# Fitting a nanobody to an ASCH domain-containing protein

How can a binder satisfy acidic side chains, hydrophobic patches and exposed backbone all at once? This site on an ASCH domain-containing protein from Weissella puts them close together, so covering its nonpolar surface risks burying polar groups without partners.

Target sequence: MVKGDNMTDNVTKYWEQFKTDMNEPTAVFGSAWAFGKGSQQADDLARLTLTGIKTATASAYELYQLENEPIPVAKQGYDVLLNGAGEPVAIICTTNVEVRKYADVDERHAYAEGEGDRSLAYWRQVHEPFFRAEFAEAGELLDLTRLHVVLEELTVIYSEPLR

Starting nanobody (VHH, 119 residues): QVQLQESGGGLVQAGGSLRLSCAASGYTSRIRETAWYRQAPGKEREFVAAINSGGSIYYADSVKGRFTISRDNAKNTVYLQMNSLKPEDTAVYYCAARVNSVRGIQYYWGQGTQVTVSS

Predicted starting complex, target first:
């Protein structure tokens, strides 16, 4: 492990800062991650989250098994939210997880994702090409009629800047 | 998971050259960008160079014309060729990978390799 002021060190420092500031010595660390698939998107979505506009996120259910990646579990611990530079900006908690058909995603979820005008139409306009690109990266062709999405609701627990 | 291992650091005289290597293992097909950062004692970590999966390359102004980033996909290795080295290039050099997971973005870091440029 690298010592000093590396990015891993900053996540550890931020996690400890959170535990101290909030008196959570037994809090369970989940993971450190950023929203989206690029640095600008990660910055934008982190900003929406920190301002309370974004309280939900969606990911492609079928890709978890294909990529051998565990599906998020609600209320199992806390995550460190990163910005597009990989720097910690908040502690978040996933409070609910639901798997739904893509076709059944509704206005409530789209509004909670907080993007654009927060409409379902905008949400689909953004997420269809997003998921198509993800499937293509996995060597798969996206079929929206068979797609399920993992819908997470999440809450910001702590958002003080890293000192 | 992605693991990164830097190598190629060492002591070199000003004006000399070194080539750093960053070998990636694990789920390397999901790496979207590999970058070099450096950190001198008492200073903040700074960006040096990056290469993304589409082949676009970016450099910090302080190293343009002297450093070259490149990638060998067959070896899952990214290189930093450092020429015309100056004492101010002295730092620990870190390799970082940005990985697109299903849920979002994760970042992985190597252990770092020391580069020391003597006058």
């Amino acid at each position: 492990m690298v010592k000093g002021d590396n990015m891993t060190d900053n996540v550890t420092k931020y996690w400890e800062q959170f535990k101290t500031d909030m008196n959570e010595p037994t809090a369970v660390f989940g993971s450190a991650w950023a929203f989206g698939k690029g640095s600008q998107q990660a910055d934008d979505l982190a900003r929406l989250t920190l301002t309370g506009i974004k309280t939900a996120t969606a990911s492609a259910y079928e890709l978890y098994q294909l990529e051998n990646e565990p599906i998020p579990v609600a209320k199992q611990g806390y995550d460190v939210l990163l910005n597009g530079a990989g720097e910690p900006v908040a502690i978040i908690c996933t409070t609910n997880v639901e798997v739904r058909k893509y076709a059944d995603v509704d206005e409530r979820h789209a509004y909670a994702e907080g993007e654009g005008d927060r409409s379902l139409a905008y949400w689909r306009q953004v997420h269809e090409p997003f998921f198509r690109a993800e499937f293509a990266e996995a060597g798969e062709l996206l079929d929206l009629t068979r797609l399920h999405v993992v819908l997470e609701e999440l809450t910001v627990i702590y958002s003080e800047p890293l000192r | 998971q992605v693991q990164l291992q830097e190598s190629g650091g060492g002591l070199v005289q000003a004006g000399g050259s070194l080539r750093l290597s960053c070998a990636a293992s694990g789920y390397t097909s999901r790496i979207r960008e590999t970058a070099w950062y450096r950190q001198a004692p008492g200073k903040e970590r700074e960006f040096v160079a990056a290469i993304n999966s589409g082949g676009s390359i970016y450099y910090a102004d302080s190293v343009k014309g002297r450093f070259t980033i490149s990638r060998d996909n067959a070896k899952n290795t990214v290189y930093l060729q450092m020429n015309s080295l100056k004492p101010e290039d002295t730092a620990v050099y870190y390799c970082a990978a940005r990985v697109n997971s299903v849920r979002g973005i994760q970042y992985y870091w190597g252990q770092g390799t020391q580069v020391t440029v003597s006058s």

Every structure, gain, loss and neutral result here is a computational estimate, not a measurement. Numbering runs sequentially along each chain and follows no antibody scheme. Each trial is compared with the parent, the best design so far. Changed residues always belong to the binder and lie in its CDR3 loop unless placed in CDR1.

## Trial 1: Arg98→Lys/Ser101→Lys/Gly104→Ala/Ile105→Leu

Arg98 and Gly104 only graze the target, Ser101 makes a backbone hydrogen bond with target Lys37, and Ile105 lies against target Ala34 and Gly36 through Gly38. What does Arg98→Lys/Ser101→Lys/Gly104→Ala/Ile105→Leu do to binding?

Prediction: Nothing notable; binding holds steady, and the parent stays. In a shifted pose, Lys98 hydrogen-bonds to target Ser39 and Gly84, Lys101 meets target Glu69, and Ala104 meets target Trp33. Leu105 keeps the backbone bond to target Ala34 but covers less of the adjoining loop, so gains and losses may cancel.

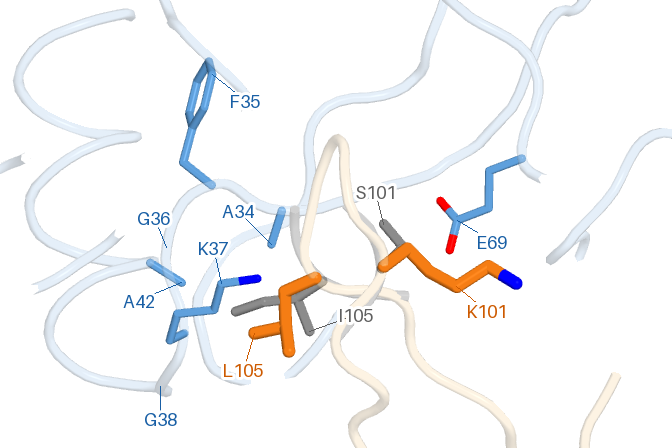
Ile105→Leu and Ser101→Lys with target Ala34, Gly38 and Glu69, showing old side chains in gray, new ones in orange and target residues in blue. Each close-up shows one of several predicted models, with close polar atoms joined by dashes; a bond that most other predictions lack is treated as absent in the text.

## Trial 2: Gly104→Pro

Gly104 brushes target Trp33, Ala34, Gly36 and Lys37. Does Gly104→Pro damage the interface?

Prediction: Yes, binding likely suffers badly. No reliable pose emerges. Proline restricts the backbone and may prevent a shape this loop needs.

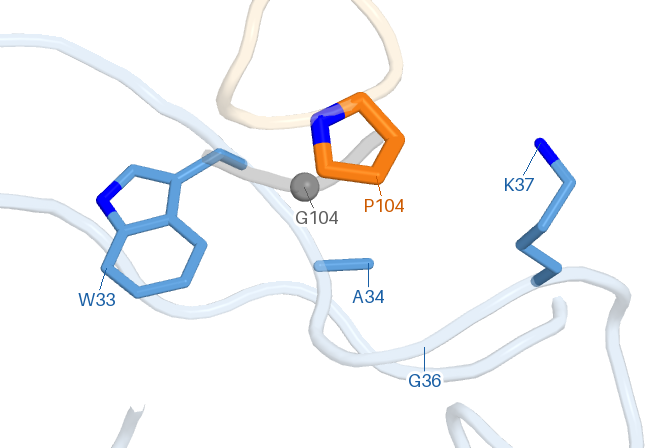
Gly104→Pro with target Trp33, Ala34, Gly36 and Lys37.

## Trial 3: Gly104→Phe

The same glycine offers no side chain to target Trp33. How does the Gly104→Phe variant bind compared with the parent?

Prediction: It binds more weakly. Phe104 rests on target Trp33 and Phe35, but binder Arg103 loses its contact with that tryptophan and its salt bridge to target Asp79. The ring may be crowding a more valuable neighbor.

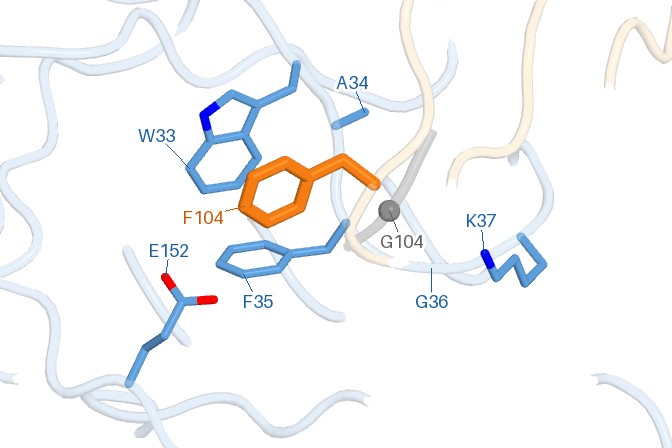
Gly104→Phe with target Trp33, Phe35 and Glu152.

## Trial 4: Arg98→Phe

Arg98 makes only glancing contact with target Lys37. Does Arg98→Phe improve recognition of the target?

Prediction: No, recognition worsens. The binder shifts, and Phe98 merely skims target Ser39 and Gly84. This polar edge probably offers little to a ring without hydrogen-bonding groups.

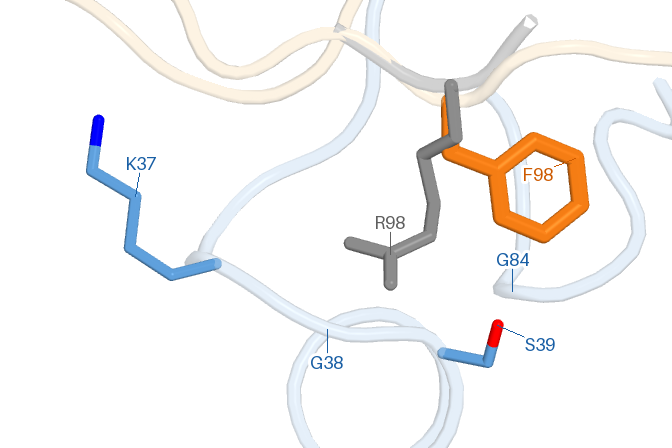
Arg98→Phe with target Lys37, Gly38, Ser39 and Gly84.

## Trial 5: Ser101→Phe/Gly104→Leu

Ser101 has its backbone bond with target Lys37, which Gly104 also brushes. Would Ser101→Phe/Gly104→Leu be a gain or a loss for binding?

Prediction: A large loss, with no dependable model of the complex. Bulk at binder position 104 is a plausible cause, given trial 3, but the two changes cannot be separated.

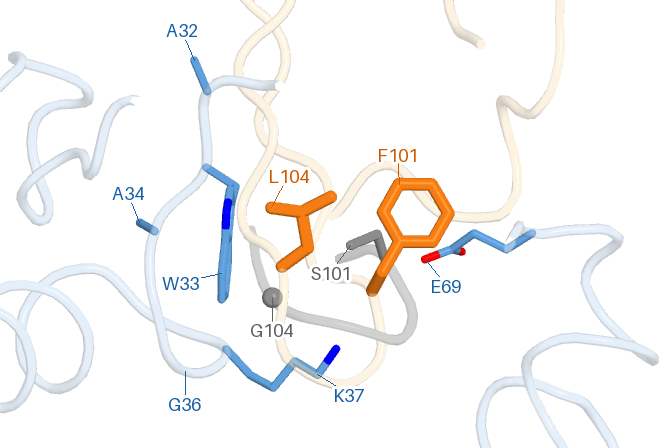
Gly104→Leu and Ser101→Phe laid onto the parent's pose, with target Trp33, Lys37 and Glu69.

## Trial 6: Arg103→Asn

Arg103 lies against target Trp33 and Pro72, forms salt bridges with target Asp79 and Glu152, and hydrogen-bonds to target Thr94. Could Arg103→Asn cost the binder some of its grip?

Prediction: Yes, the grip loosens greatly, and the binder cannot be placed with confidence. Short, neutral asparagine presumably lacks both the reach and the charge for this acidic pocket.

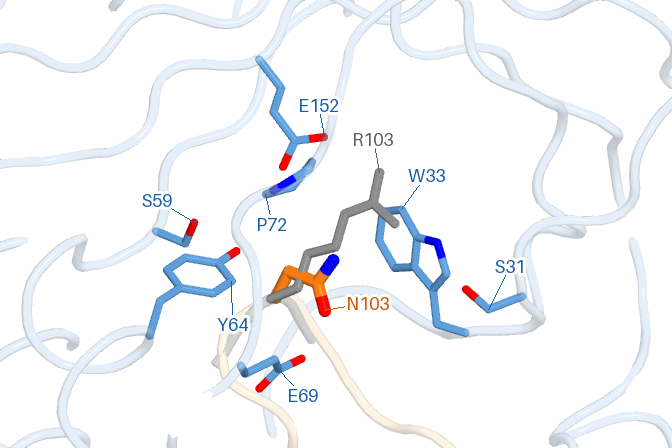
Arg103→Asn with target Trp33, Pro72 and Glu152.

## Trial 7: Tyr107→Leu

Tyr107 rests on target Leu82 and Gly86. What does Tyr107→Leu do to binding?

Prediction: It weakens binding. Leu107 retains only target Leu82, the pose moves, and binder Ile105 loses its packing against target Ala34. A flat ring may cover this patch better than a branched chain.

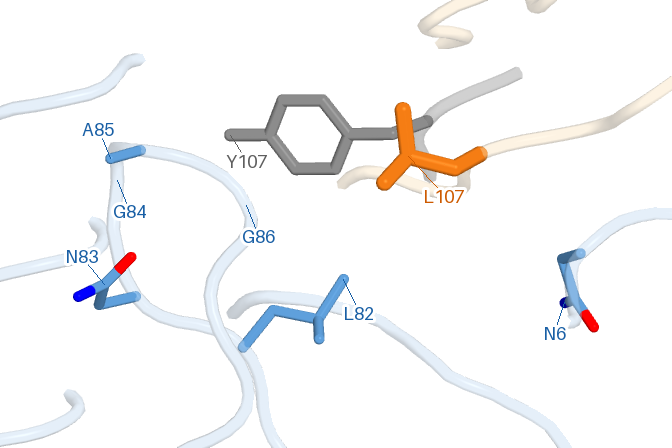
Tyr107→Leu with target Leu82 and Gly86.

## Trial 8: Arg30→Asn/Val102→His

Arg30, in CDR1, forms a salt bridge with target Glu67 but sits near the like charge of target Lys37. Val102 nestles against target Leu63, Tyr64, Glu67 and Glu69. Does Arg30→Asn/Val102→His harm the interface?

Prediction: Yes, binding likely suffers. Both new residues hydrogen-bond to target Glu67, but the salt bridge goes, and binder Asn100 and Ser101 let go of target Lys37. The new bonds apparently fail to compensate.

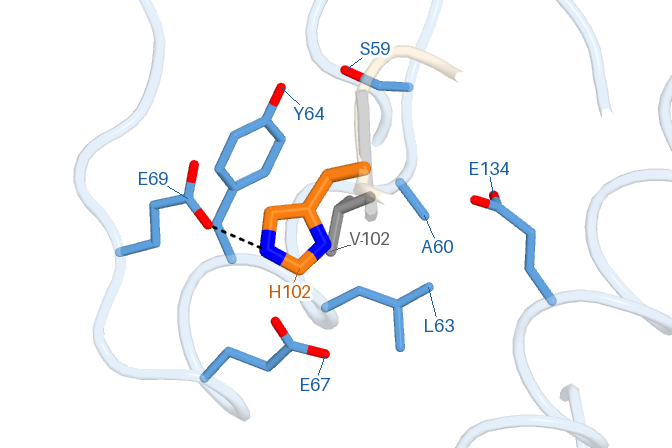
Val102→His with target Leu63, Tyr64, Glu67 and Glu69.

## Trial 9: Arg30→His/Ser101→Asn/Val102→Met/Ile105→Trp

Arg30 and Val102 meet the target helix bearing Glu67, while Ser101 and Ile105 meet the target loop around Lys37. How does the Arg30→His/Ser101→Asn/Val102→Met/Ile105→Trp variant compare with the parent?

Prediction: It binds more weakly. Trp105 reaches target Ala42 and Gly84, but the pose shifts, binder Tyr107 leaves target Leu82, and His30 makes a hydrogen bond in place of the salt bridge. Extra contact in one place may come at a cost elsewhere.

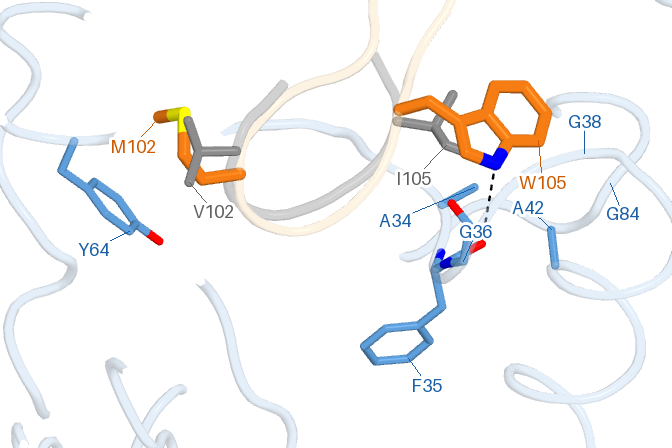
Ile105→Trp and Val102→Met with target Ala34, Ala42, Tyr64 and Gly84.

## Trial 10: Tyr107→Phe

Tyr107 sets a hydroxyl-bearing ring against target Leu82 and Gly86. Does Tyr107→Phe confer improved recognition?

Prediction: Yes, recognition improves, and this variant becomes the parent. Phe107 keeps those contacts and adds target Ala85. Together with trial 7, this suggests that the patch prefers an aromatic ring without a hydroxyl, which can be costly to remove from water.

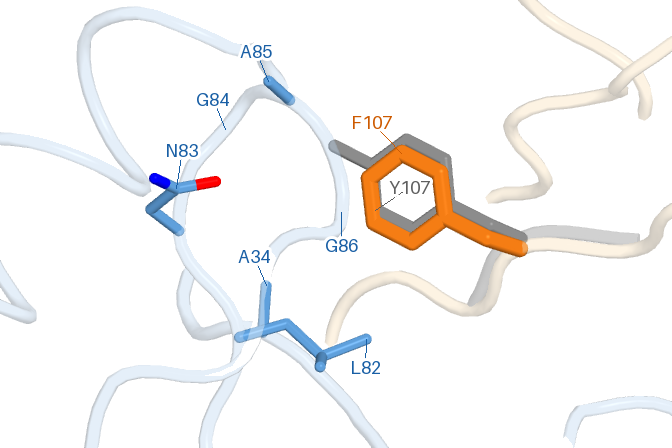
Tyr107→Phe with target Leu82, Ala85 and Gly86.

## Trial 11: Ser101→Ile/Gln106→Glu

Ser101 has a backbone bond with target Lys37, and Gln106 lightly touches target Ala32 and Trp33. Would Ser101→Ile/Gln106→Glu be a gain or a loss?

Prediction: A gain, and both changes are carried forward. Ile101 leans on target Glu69, Glu106 hydrogen-bonds to target Asn6, and binder Phe107 extends to target Gly84. Either change, or both, could be responsible.

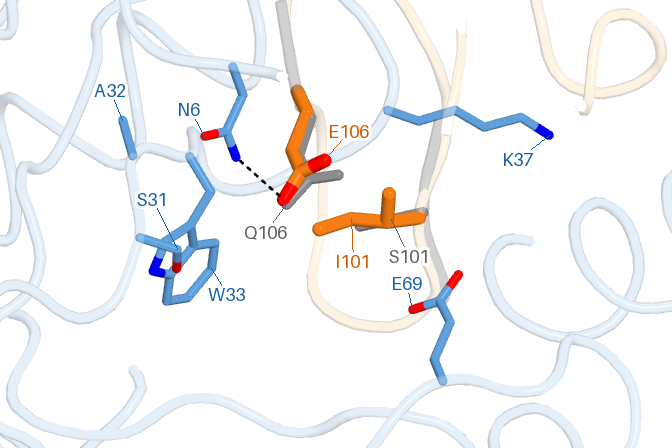
Ser101→Ile and Gln106→Glu with target Asn6, Lys37 and Glu69.

## Trial 12: Arg98→Ser/Val102→Ala/Glu106→Ser/Phe107→Ile

In this parent, Arg98 bonds to the backbone of target Lys37 and Glu106 to target Asn6. Val102 and Phe107 cover the patches at target Leu63 and Leu82, respectively. Could Arg98→Ser/Val102→Ala/Glu106→Ser/Phe107→Ile cost the binder some grip?

Prediction: Yes, the grip loosens. Ala102 still meets target Leu63 and Tyr64 in a shifted pose, but the other new residues make little or no contact. The loss is probably shared among several positions.

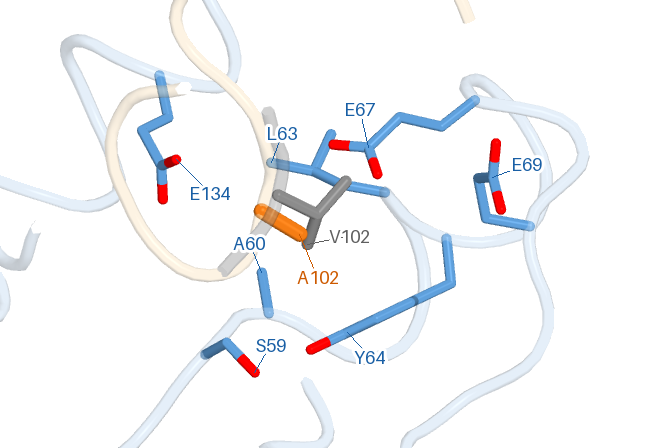
Val102→Ala with target Leu63, Tyr64 and Glu67.

## Trial 13: Asn100→Ala

Asn100 now hydrogen-bonds to target Glu137. What does Asn100→Ala do to binding?

Prediction: Binding stays about the same, and the parent is retained. Ala100 only grazes target Glu69, while binder Arg98 gains a bond to the backbone of target Gly84. The asparagine's bond seems dispensable, perhaps because water can replace it.

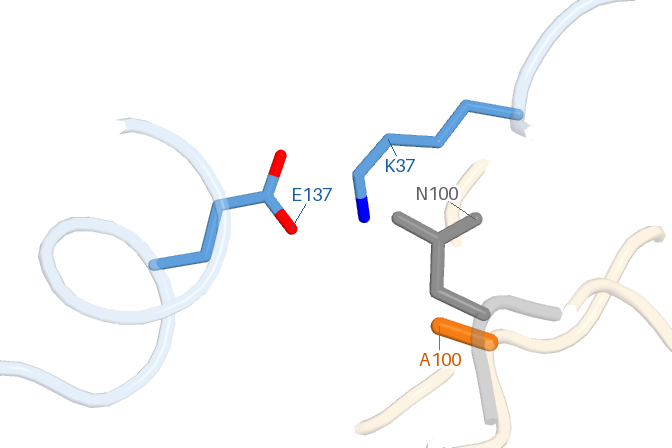
Asn100→Ala with target Lys37 and Glu137.

## Trial 14: Val102→Asn/Arg103→Phe/Glu106→Trp/Phe107→His

Val102 and Phe107 cover their hydrophobic patches, Arg103 pairs with target Asp79 and Glu152, and Glu106 bonds to target Asn6. Does Val102→Asn/Arg103→Phe/Glu106→Trp/Phe107→His damage the interface?

Prediction: Yes, binding likely suffers severely. No trustworthy pose remains to inspect. Losing Arg103 could be enough, judging by trial 6, though the other changes may contribute.

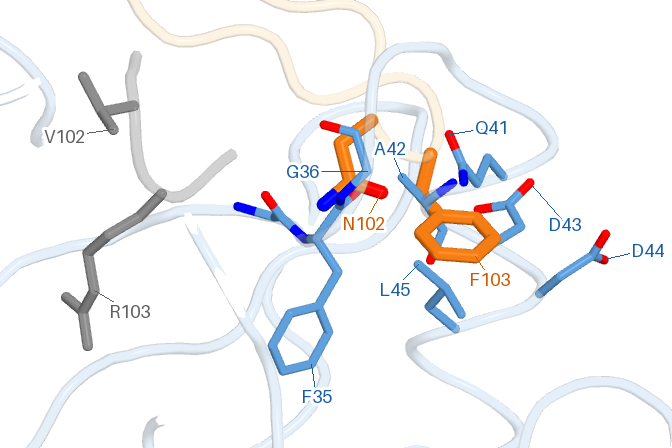
Arg103→Phe and Val102→Asn laid onto the parent's pose, with target Ala34, Phe35, Gln41 and Asp44.

## Trial 15: Arg32→Ala/Asn100→Asp/Glu106→Asp/Phe107→Leu

Arg32, in CDR1, and Asn100 both engage target Glu137. Glu106 bonds to target Asn6, and Phe107 spans target Leu82 and Gly84 through Gly86. How does the Arg32→Ala/Asn100→Asp/Glu106→Asp/Phe107→Leu variant bind relative to the parent?

Prediction: Far more weakly. The pose shifts, the salt bridge to target Glu137 disappears, and Asp100 puts a negative charge near that glutamate. Asp106 and Leu107 also make less contact. Repulsion probably compounds these losses.

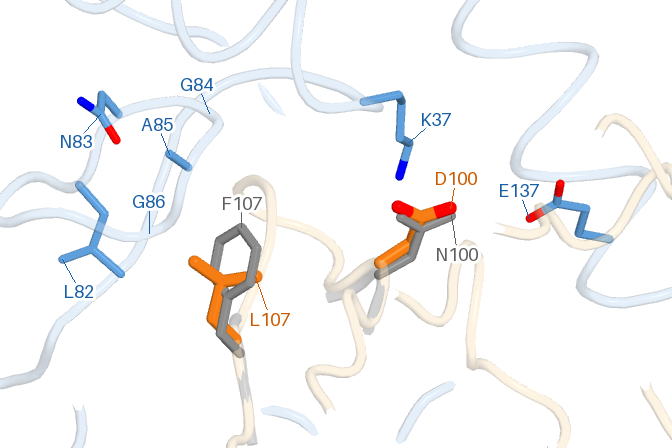
Phe107→Leu and Asn100→Asp with target Lys37, Leu82, Gly86 and Glu137.

## Trial 16: Ser29→Asp/Asn100→Ala/Val102→Pro/Ile105→Ser

Ser29, in CDR1, has no lasting target contact. Asn100 bonds to target Glu137, Val102 sits on the patch at target Leu63, and Ile105 lies along target Gly36 through Gly38. Does Ser29→Asp/Asn100→Ala/Val102→Pro/Ile105→Ser improve recognition?

Prediction: Yes, recognition improves, and all four changes enter the parent. Pro102 rests on target Leu63, Tyr64 and Glu67. Ser105 keeps the backbone bond to target Ala34 and adds a bond to the backbone of target Gly36, while binder Arg32 gains a salt bridge to target Glu134. Asp29 and Ala100 make little or no contact. Proline may steady the loop while serine satisfies exposed backbone, but neither effect is isolated.

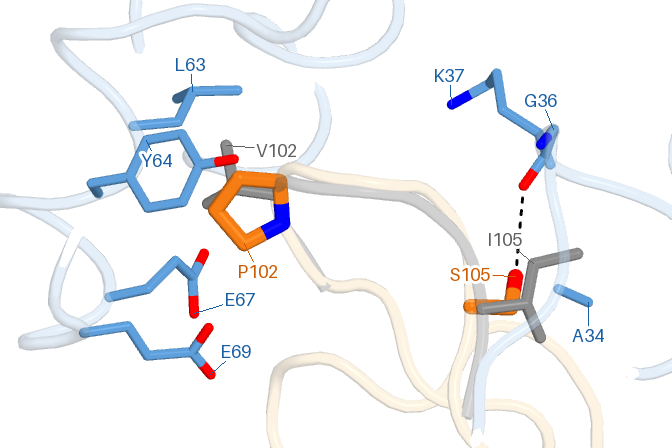
Val102→Pro and Ile105→Ser with target Ala34, Gly36, Leu63 and Tyr64.

## Trial 17: Glu33→Thr

Glu33, in CDR1, makes no consistent contact with the target. Would Glu33→Thr be a gain or a loss?

Prediction: Neither one, so the parent stands. Thr33 also stays clear of the target, which probably explains the indifference, although binder Arg98 gains a hydrogen bond to target Ser39.

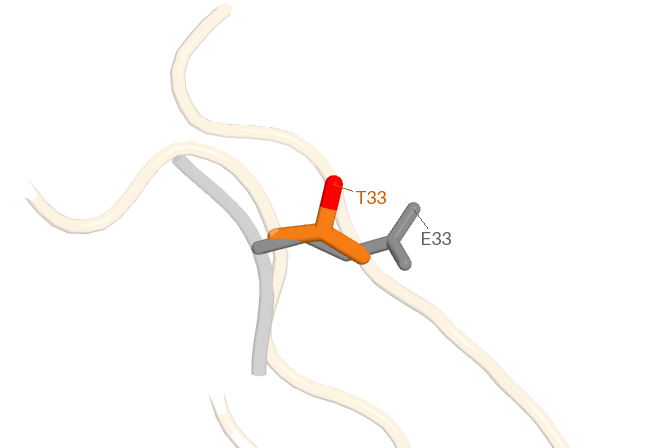
Glu33→Thr, with no target residue near enough to draw.

## Trial 18: Arg30→Phe/Ser105→Phe/Phe107→Ala/Tyr108→Ile

Arg30 in CDR1 pairs with target Glu67, and Ser105 bonds to target Ala34 and Gly36. Phe107 covers the patch at target Leu82, and Tyr108 skims target Asp5. Could Arg30→Phe/Ser105→Phe/Phe107→Ala/Tyr108→Ile cost the binder some grip?

Prediction: Yes, the grip loosens sharply. Phe105 spreads along the target loop, but Ala107 scarcely reaches its patch, and the salt bridges to target Glu67 and Glu134 vanish. The added packing apparently cannot repay those losses.

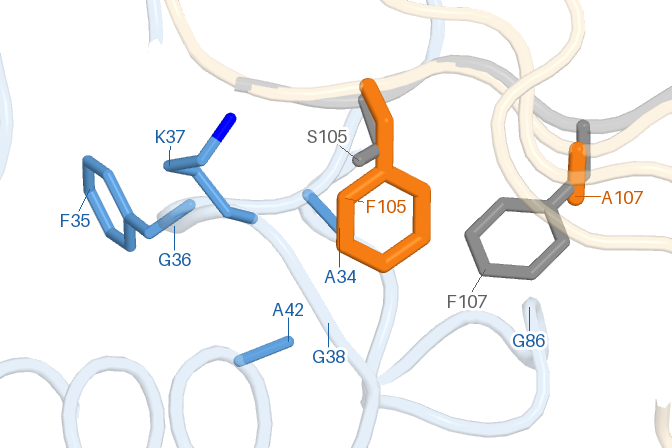
Ser105→Phe and Phe107→Ala with target Ala34, Gly36, Ala42 and Gly86.

## What does this target want from a binder?

The best design comes from trial 16 and carries Ser29→Asp/Asn100→Ala/Ser101→Ile/Val102→Pro/Ile105→Ser/Gln106→Glu/Tyr107→Phe. It is predicted to bind far better than the start, with a confidently modelled interface.

Final sequence: QVQLQESGGGLVQAGGSLRLSCAASGYTDRIRETAWYRQAPGKEREFVAAINSGGSIYYADSVKGRFTISRDNAKNTVYLQMNSLKPEDTAVYYCAARVAIPRGSEFYWGQGTQVTVSS

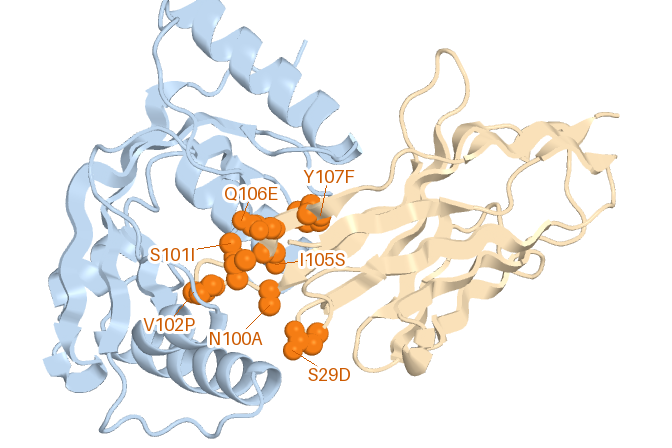
The whole final complex, with the target pale blue, the binder pale orange and side chains that differ from the start as orange spheres.

The predictions favor a CDR3 anchored by Arg103, whose long, positive side chain reaches target Asp79 and Glu152, and by Phe107, whose nonpolar ring covers target Leu82, Ala85 and Gly86. They also favor designs with compact, nonpolar proline or valine at binder position 102, against target Leu63 and Tyr64. Binder position 105 pairs its backbone with target Ala34, and a small serine suffices there. In CDR1, Arg30 complements target Glu67, and Arg32 complements target Glu134 and Glu137. Support for these choices at binder positions 30, 32, 102 and 105, and for Ile101 and Glu106, comes only from combined changes.

The predictions disfavor replacing binder Arg103, removing the ring at position 107, and putting proline or bulk at 104 or phenylalanine at 98. More tentatively, they argue against large aromatics at binder position 105 and negative charge beside target Glu137. Added contacts seem to help most when they leave the existing anchors in place.